Interface mutations in a minibinder against an interferon a3-like protein

Target, interferon a3-like from Percomorphaceae: MISWTGLLVLCSTLSPALCCDWLRHYGHYSNMSLSLLRLMGGQVTEQESPVPFPYRFYISIRTTEVRSQVVFVRDSLVQIADLYRHGNLSSVTWDTDRTNGFRMSLDRQIDELRSCTKDQVRLQNLQKKNSLRKYYKKLRTRTLEQTGGGSAYWQLIRKETQLHLEQLDLLVNSIRSSRYSNSCRQEHDAAWS

Starting design, an 82-residue minibinder: SWIDEVDYMVRQAVYINDPAAQREAVRQIRQEVLKERGNERFGKYVRLILHALKHILKDDLSVQEVKDILERILELIRQMYQ

The two are predicted to dock like this:
Amino acid sequence: MISWTGLLVLCSTLSPALCCDWLRHYGHYSNMSLSLLRLMGGQVTEQESPVPFPYRFYISIRTTEVRSQVVFVRDSLVQIADLYRHGNLSSVTWDTDRTNGFRMSLDRQIDELRSCTKDQVRLQNLQKKNSLRKYYKKLRTRTLEQTGGGSAYWQLIRKETQLHLEQLDLLVNSIRSSRYSNSCRQEHDAAWS
Amino acid sequence: SWIDEVDYMVRQAVYINDPAAQREAVRQIRQEVLKERGNERFGKYVRLILHALKHILKDDLSVQEVKDILERILELIRQMYQ
Repeated sequence: MISWTGLLVLCSTLSPALCCDWLRHYGHYSNMSLSLLRLMGGQVTEQESPVPFPYRFYISIRTTEVRSQVVFVRDSLVQIADLYRHGNLSSVTWDTDRTNGFRMSLDRQIDELRSCTKDQVRLQNLQKKNSLRKYYKKLRTRTLEQTGGGSAYWQLIRKETQLHLEQLDLLVNSIRSSRYSNSCRQEHDAAWS
Repeated sequence: SWIDEVDYMVRQAVYINDPAAQREAVRQIRQEVLKERGNERFGKYVRLILHALKHILKDDLSVQEVKDILERILELIRQMYQ
């Protein structure tokens, strides 16, 4: 009597964020996004960002539960994608196909992450989301003030994007090797046998 | 290996409370990691570690803020071991 109802409750209470398609496909997405970002322009500028890199985000997120870490990745990718939504890229000679591929790679990840985190919106840490929004607004504003826009602006934005995507890659690799990822794989193996 | 040497240096630096000694330890760590600039296998990690060390040396950080970033560097090193 209890096996069907207990099974349904057990399946619905397992964390969807741990077993979502984005986490399974992440290695492909990360390699694609970082490769396209590196190849769409020339050498990464040696000019320094006017905004200190926010190491505190990546330090503090590690002490939170994995569900919050996945939400942080989603919210970070939304902010990164938004950097390229505004402004005029005509001032750079970036490869058009690689640049569009980069944007599409981010959008694909964001869409899959929204599916994985839909039930967690009300449990989200609004302070972390607001801190991300504030930092990325400051990055855009101060980089514009420093450079006046144009090619120098976009080369700095590209450099900071690479740093953030590399930090996110390290975080997701930690998530993938955690006990949550192992639990998800055990469920797949059991279903197959 | 160079990863073992850097790991040891960072672990020792985490316990330093004197700001001047802490800064000198960070400079020494940076010198060791700079030798691996261009490393084909670990290039991403070398760049990330060097960026964090430069942040420590350029910004006016508290002793505790420096320790927090050094702990982040230990996490990077941990992933290098896989």

The site is mostly helical. Target F53, Y55, I59, L163 and L170 offer hydrophobic surface, alongside the charged E48, R62, E166 and D169. The binder meets them with helices 3 and 4. All structures and changes in binding described here are computed rather than measured. Each round mutates the binder and is compared with the working design, the best sequence up to that point.

In round 1, I69→Y is predicted to cause a large loss of affinity. I69, on helix 4, only grazes target Y55 and I59, and with tyrosine the binder cannot be placed reliably. The ring may be too large for the space. The starting sequence remains the working design.

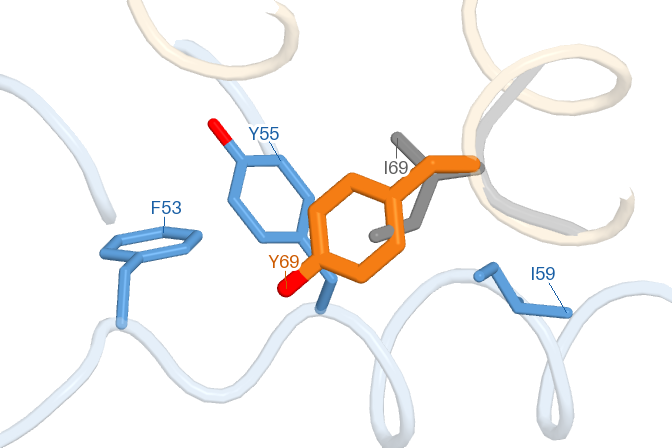
I69→Y laid onto the earlier pose, with the old side chain in gray, the new one in orange and target F53, Y55 and I59 in blue. Here and below, any dashes link polar atoms that lie close in one sampled model; the discussion ignores those that don't recur across predictions.

Round 2 introduces L76→M, and predicted affinity improves greatly. Both side chains rest against target L170 from helix 4, so the contacts alone do not explain the gain. Flexible methionine may fit that surface more comfortably than leucine. M76 enters the working design.

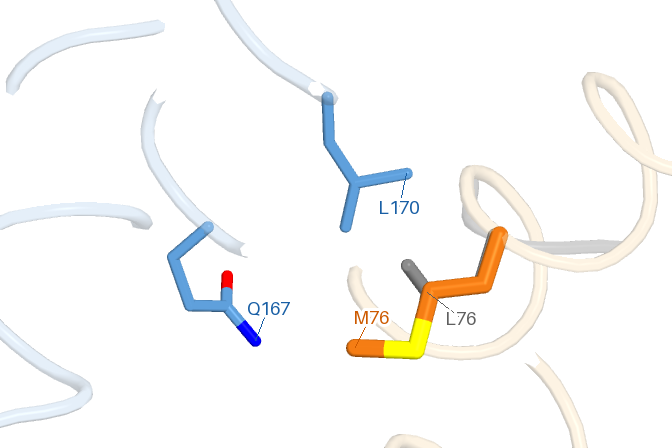
L76→M beside target Q167 and L170.

By the model's reckoning, the round 3 variant, H51→I with E75→W, is a weaker binder. On helix 3, H51 lies against target F53, Y55 and L163 and hydrogen-bonds to Y55, whereas isoleucine reaches only L163. On helix 4, tryptophan trades a salt bridge with target R62 for packing against R62, L170 and S174. Either mutation could be responsible, and neither is kept.

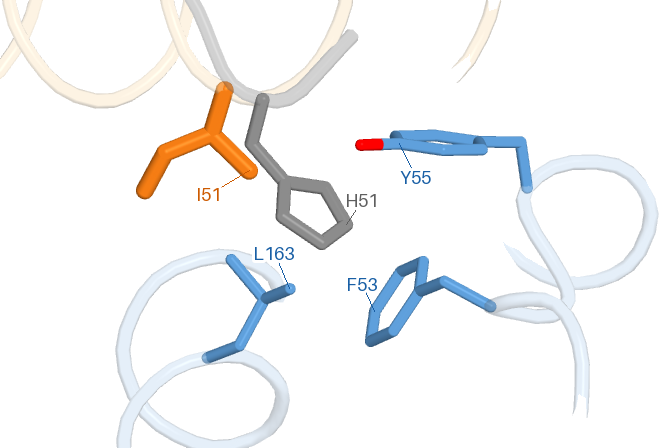
H51→I beside target F53, Y55 and L163.

For A52→L in round 4, the prediction is a steep drop in affinity. A52, on helix 3, sits against target Y55 and hydrogen-bonds to it through the backbone. The leucine variant yields no dependable complex, which suggests that this close approach leaves little room for a larger side chain. A52 stays.

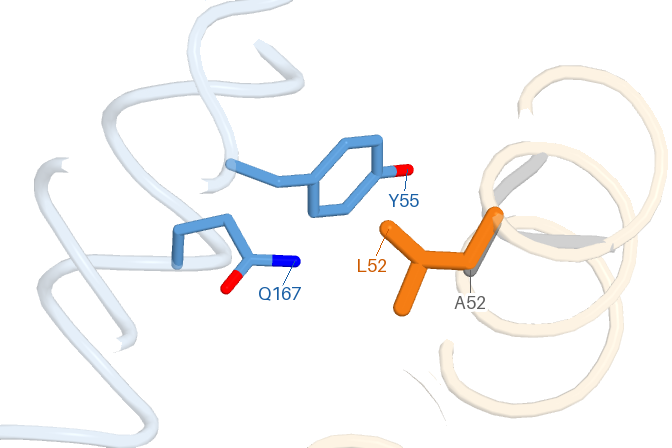
A52→L laid onto the earlier pose, with target Y55 and Q167.

Round 5 pairs A52→L with D68→N, and computed affinity worsens sharply. D68, on helix 4, touches target I59 in the working design, but the variant again has no trustworthy placement. Because leucine alone has that effect, the contribution of asparagine cannot be judged. Both are dropped.

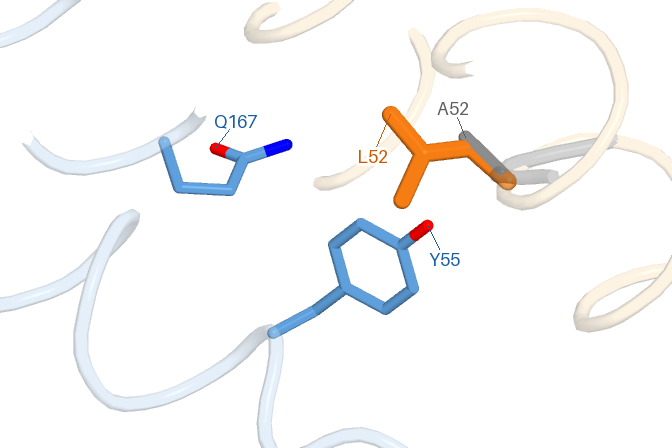
A52→L from the double mutant, laid onto the earlier pose near target Y55 and Q167.

The model rates A52→P, in round 6, a far weaker binder than the working design. Proline still touches target Y55, but the backbone hydrogen bond disappears. Binder K44 and Y45 also lose their packing against target E166 and L170, respectively. Proline probably distorts helix 3, and it is not retained.

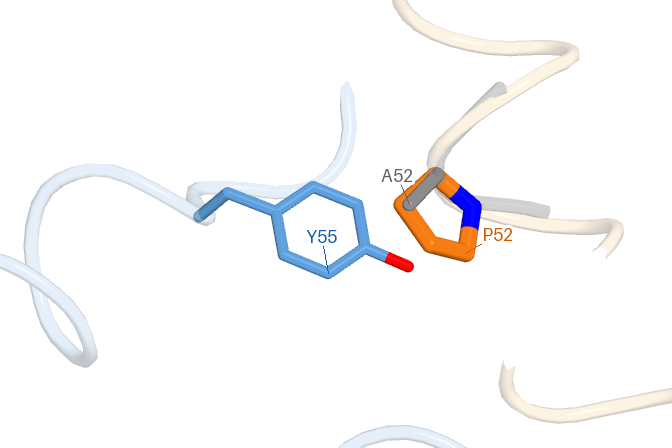
A52→P beside target Y55.

In round 7, K44→D with R72→Q is expected to make no real difference to affinity. K44, on helix 3, packs against target E166 and pairs with D169. Aspartate instead pairs with target R38 and lies near the like charge of E166, while binder Y45 leaves target L170. On helix 4, glutamine keeps the hydrogen bond from position 72 to target Q167 and replaces a like-charge encounter with target R62 by another hydrogen bond. A gain and a loss may cancel. The working design is unchanged.

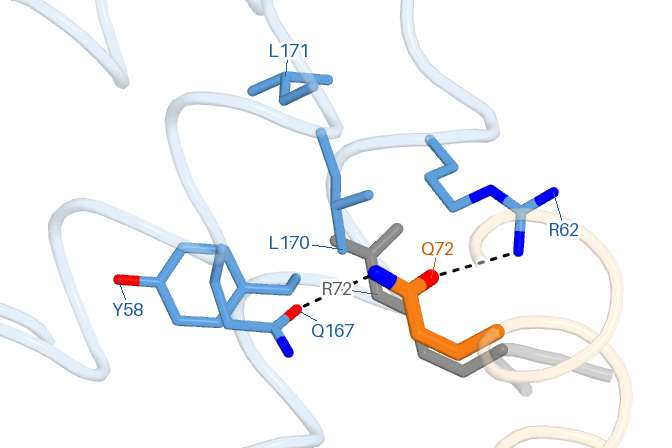
R72→Q among target Y58, R62, Q167, L170 and L171.

Round 8 combines R47→I and K58→A, and modelled affinity declines. Helix 3 loses two salt bridges, from R47 to target E166 and from K58 to target E48, and neither replacement makes a lasting contact. Binder Y45 also loses target L170. Binder K44 gains a bridge to target E166, apparently without making up the difference. Neither mutation is kept.

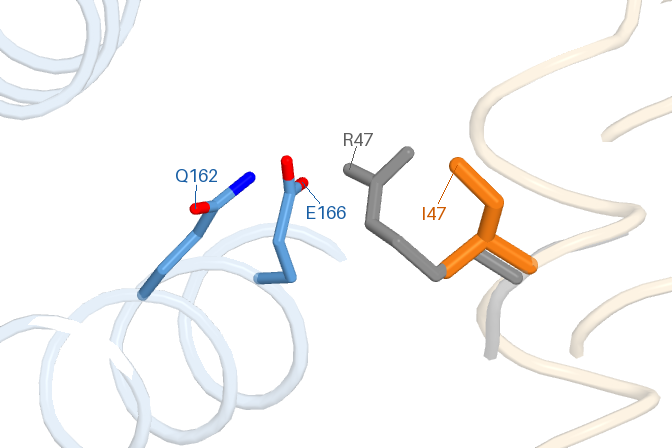
R47→I beside target Q162 and E166.

As modelled, the R47→V variant of round 9 binds more weakly than the working design. Valine gives up the salt bridge to target E166, and binder Y45 again leaves target L170. New bridges form from binder K44 to target E166 and from binder E65 to target R56. Since K58 is unchanged here, the result suggests that R47 matters in its own right, and it stays.

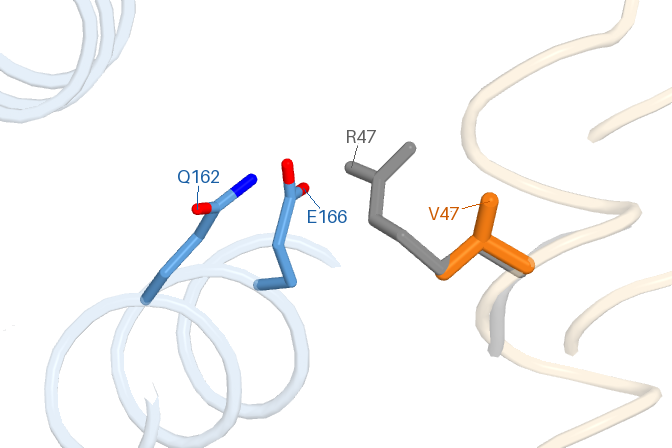
R47→V beside target Q162 and E166.

For A52→M with I69→E in round 10, the prediction is a large loss of affinity. Methionine touches target Y55 and L170 but lacks the backbone hydrogen bond made by alanine. Glutamate keeps isoleucine's contact with target Y55, adding a hydrogen bond to it and a salt bridge to R62. The binder shifts, gaining contacts with target R56 and I59 while its K44 and Y45 lose theirs. Bulk at position 52 may force the movement, although the two effects are not separated. Both mutations are discarded.

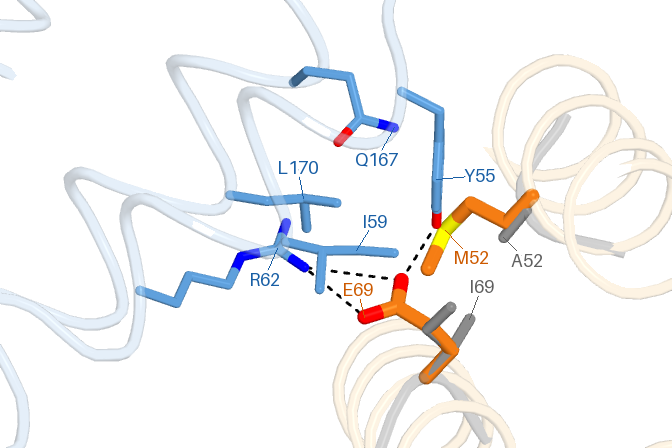
I69→E and A52→M, with the old binder laid onto the new pose near target Y55, I59, R62, Q167 and L170.

Round 11 introduces H51→N and E75→D, and predicted affinity falls steeply. Aspartate preserves the salt bridge to target R62, whereas asparagine keeps target L163 but loses F53 and Y55. Loss of the histidine ring is the likelier cause, in line with round 3, though the shorter acid may contribute. Neither is carried forward.

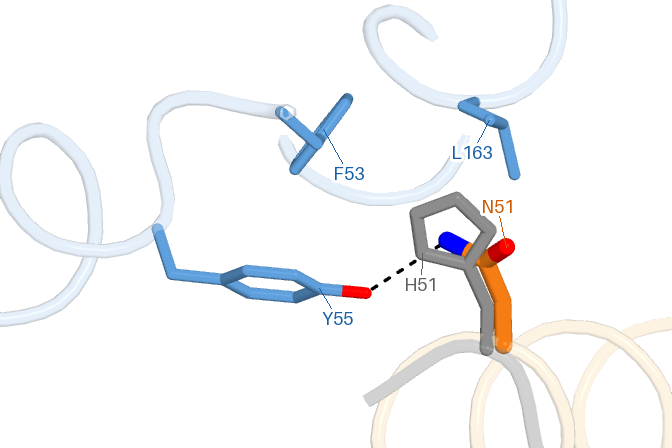
H51→N beside target F53, Y55 and L163.

By the model's estimate, L48→Y with Q79→I, in round 12, gives a much weaker binder. L48, on helix 3, lies against target E166 and L170. Q79, on helix 4, touches target L170 and hydrogen-bonds to its backbone and to N173. No reliable arrangement emerges for the variant. Tyrosine may crowd the interface and an isoleucine side chain cannot hydrogen-bond, so either could contribute. The working design stands.

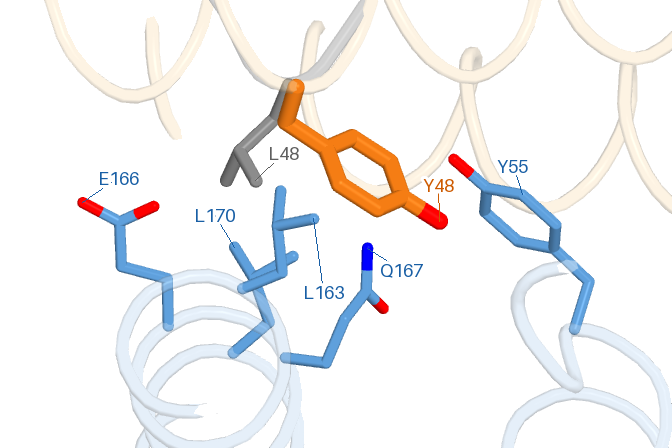
L48→Y laid onto the earlier pose, with target Y55, L163, E166, Q167 and L170.

In round 13, G43→A with R72→F is predicted to raise affinity. R72 hydrogen-bonds to target Q167 but holds a positive charge close to target R62. Phenylalanine removes that charge and nestles among target Y55, Y58, I59, R62 and Q167, while binder E75 and Q79 gain hydrogen bonds to target S174. Position 43 makes no persistent contact before or after, although alanine may stabilize helix 3. The contacts point toward the ring, but no variant isolates it. Both mutations enter the working design.

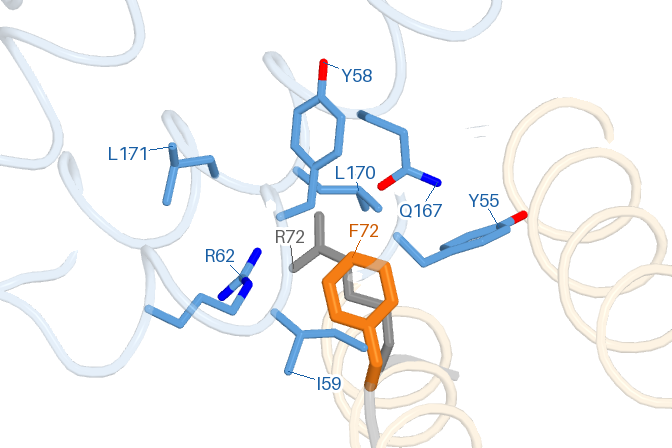
R72→F among target Y55, Y58, I59, R62, Q167, L170 and L171.

Round 14 pairs K44→M with M76→I, and computed affinity is roughly maintained. M44 still lies against target E166 but cannot form the salt bridge to D169, and I76 preserves the packing against target L170. This suggests some tolerance at both positions, unless opposing effects cancel. The working design keeps K44 and M76.

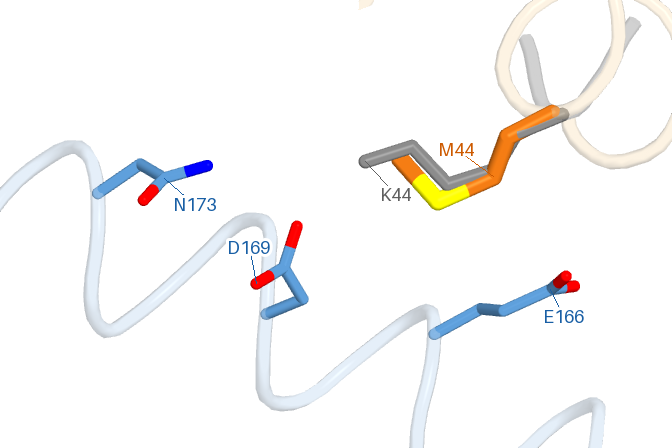
K44→M beside target E166, D169 and N173.

The model rates H51→V with M76→V, in round 15, a far weaker binder. V51 retains only target L163, and V76 scarcely reaches target L170. Binder A52 loses its hydrogen bond to target Y55, and binder F72 loses target Y58 and R62. Both valines appear too short for their positions, though their shares of the loss are unknown. Neither is kept.

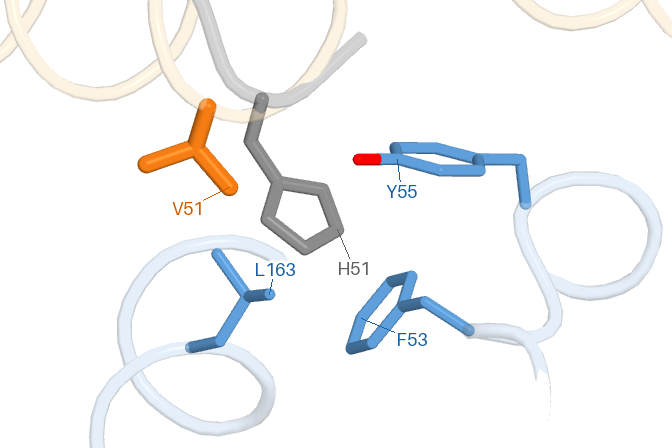
H51→V beside target F53, Y55 and L163.

The best design overall comes from round 13. It carries G43→A, R72→F and L76→M, has a confidently modelled interface, and is predicted to bind far better than the starting design.

Final design: SWIDEVDYMVRQAVYINDPAAQREAVRQIRQEVLKERGNERFAKYVRLILHALKHILKDDLSVQEVKDILEFILEMIRQMYQ

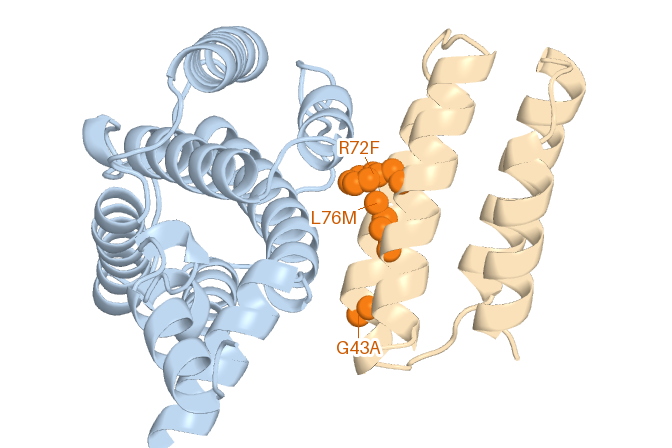
The final complex, with the target in pale blue, the binder in pale orange and the side chains that differ from the start as orange spheres.

The predictions favor a binder that fits closely around target Y55 and L170. On helix 3, that means small alanine at 52, histidine at 51 for ring packing and a hydrogen bond, and probably leucine at 48. On helix 4, they favor methionine over leucine at 76, with isoleucine apparently tolerated, and phenylalanine at 72, tested only together with alanine at 43. Around this core, they support arginine at 47 opposite target E166. Binder K58, E75 and Q79 also have polar partners worth preserving, although that evidence comes only from paired mutations, while position 44 appears more permissive. The changes to avoid are bulk or proline at 52, tyrosine at 69, a hydrophobic residue in place of R47 and, less certainly, tyrosine at 48 or side chains that make fewer contacts at 51 and 76.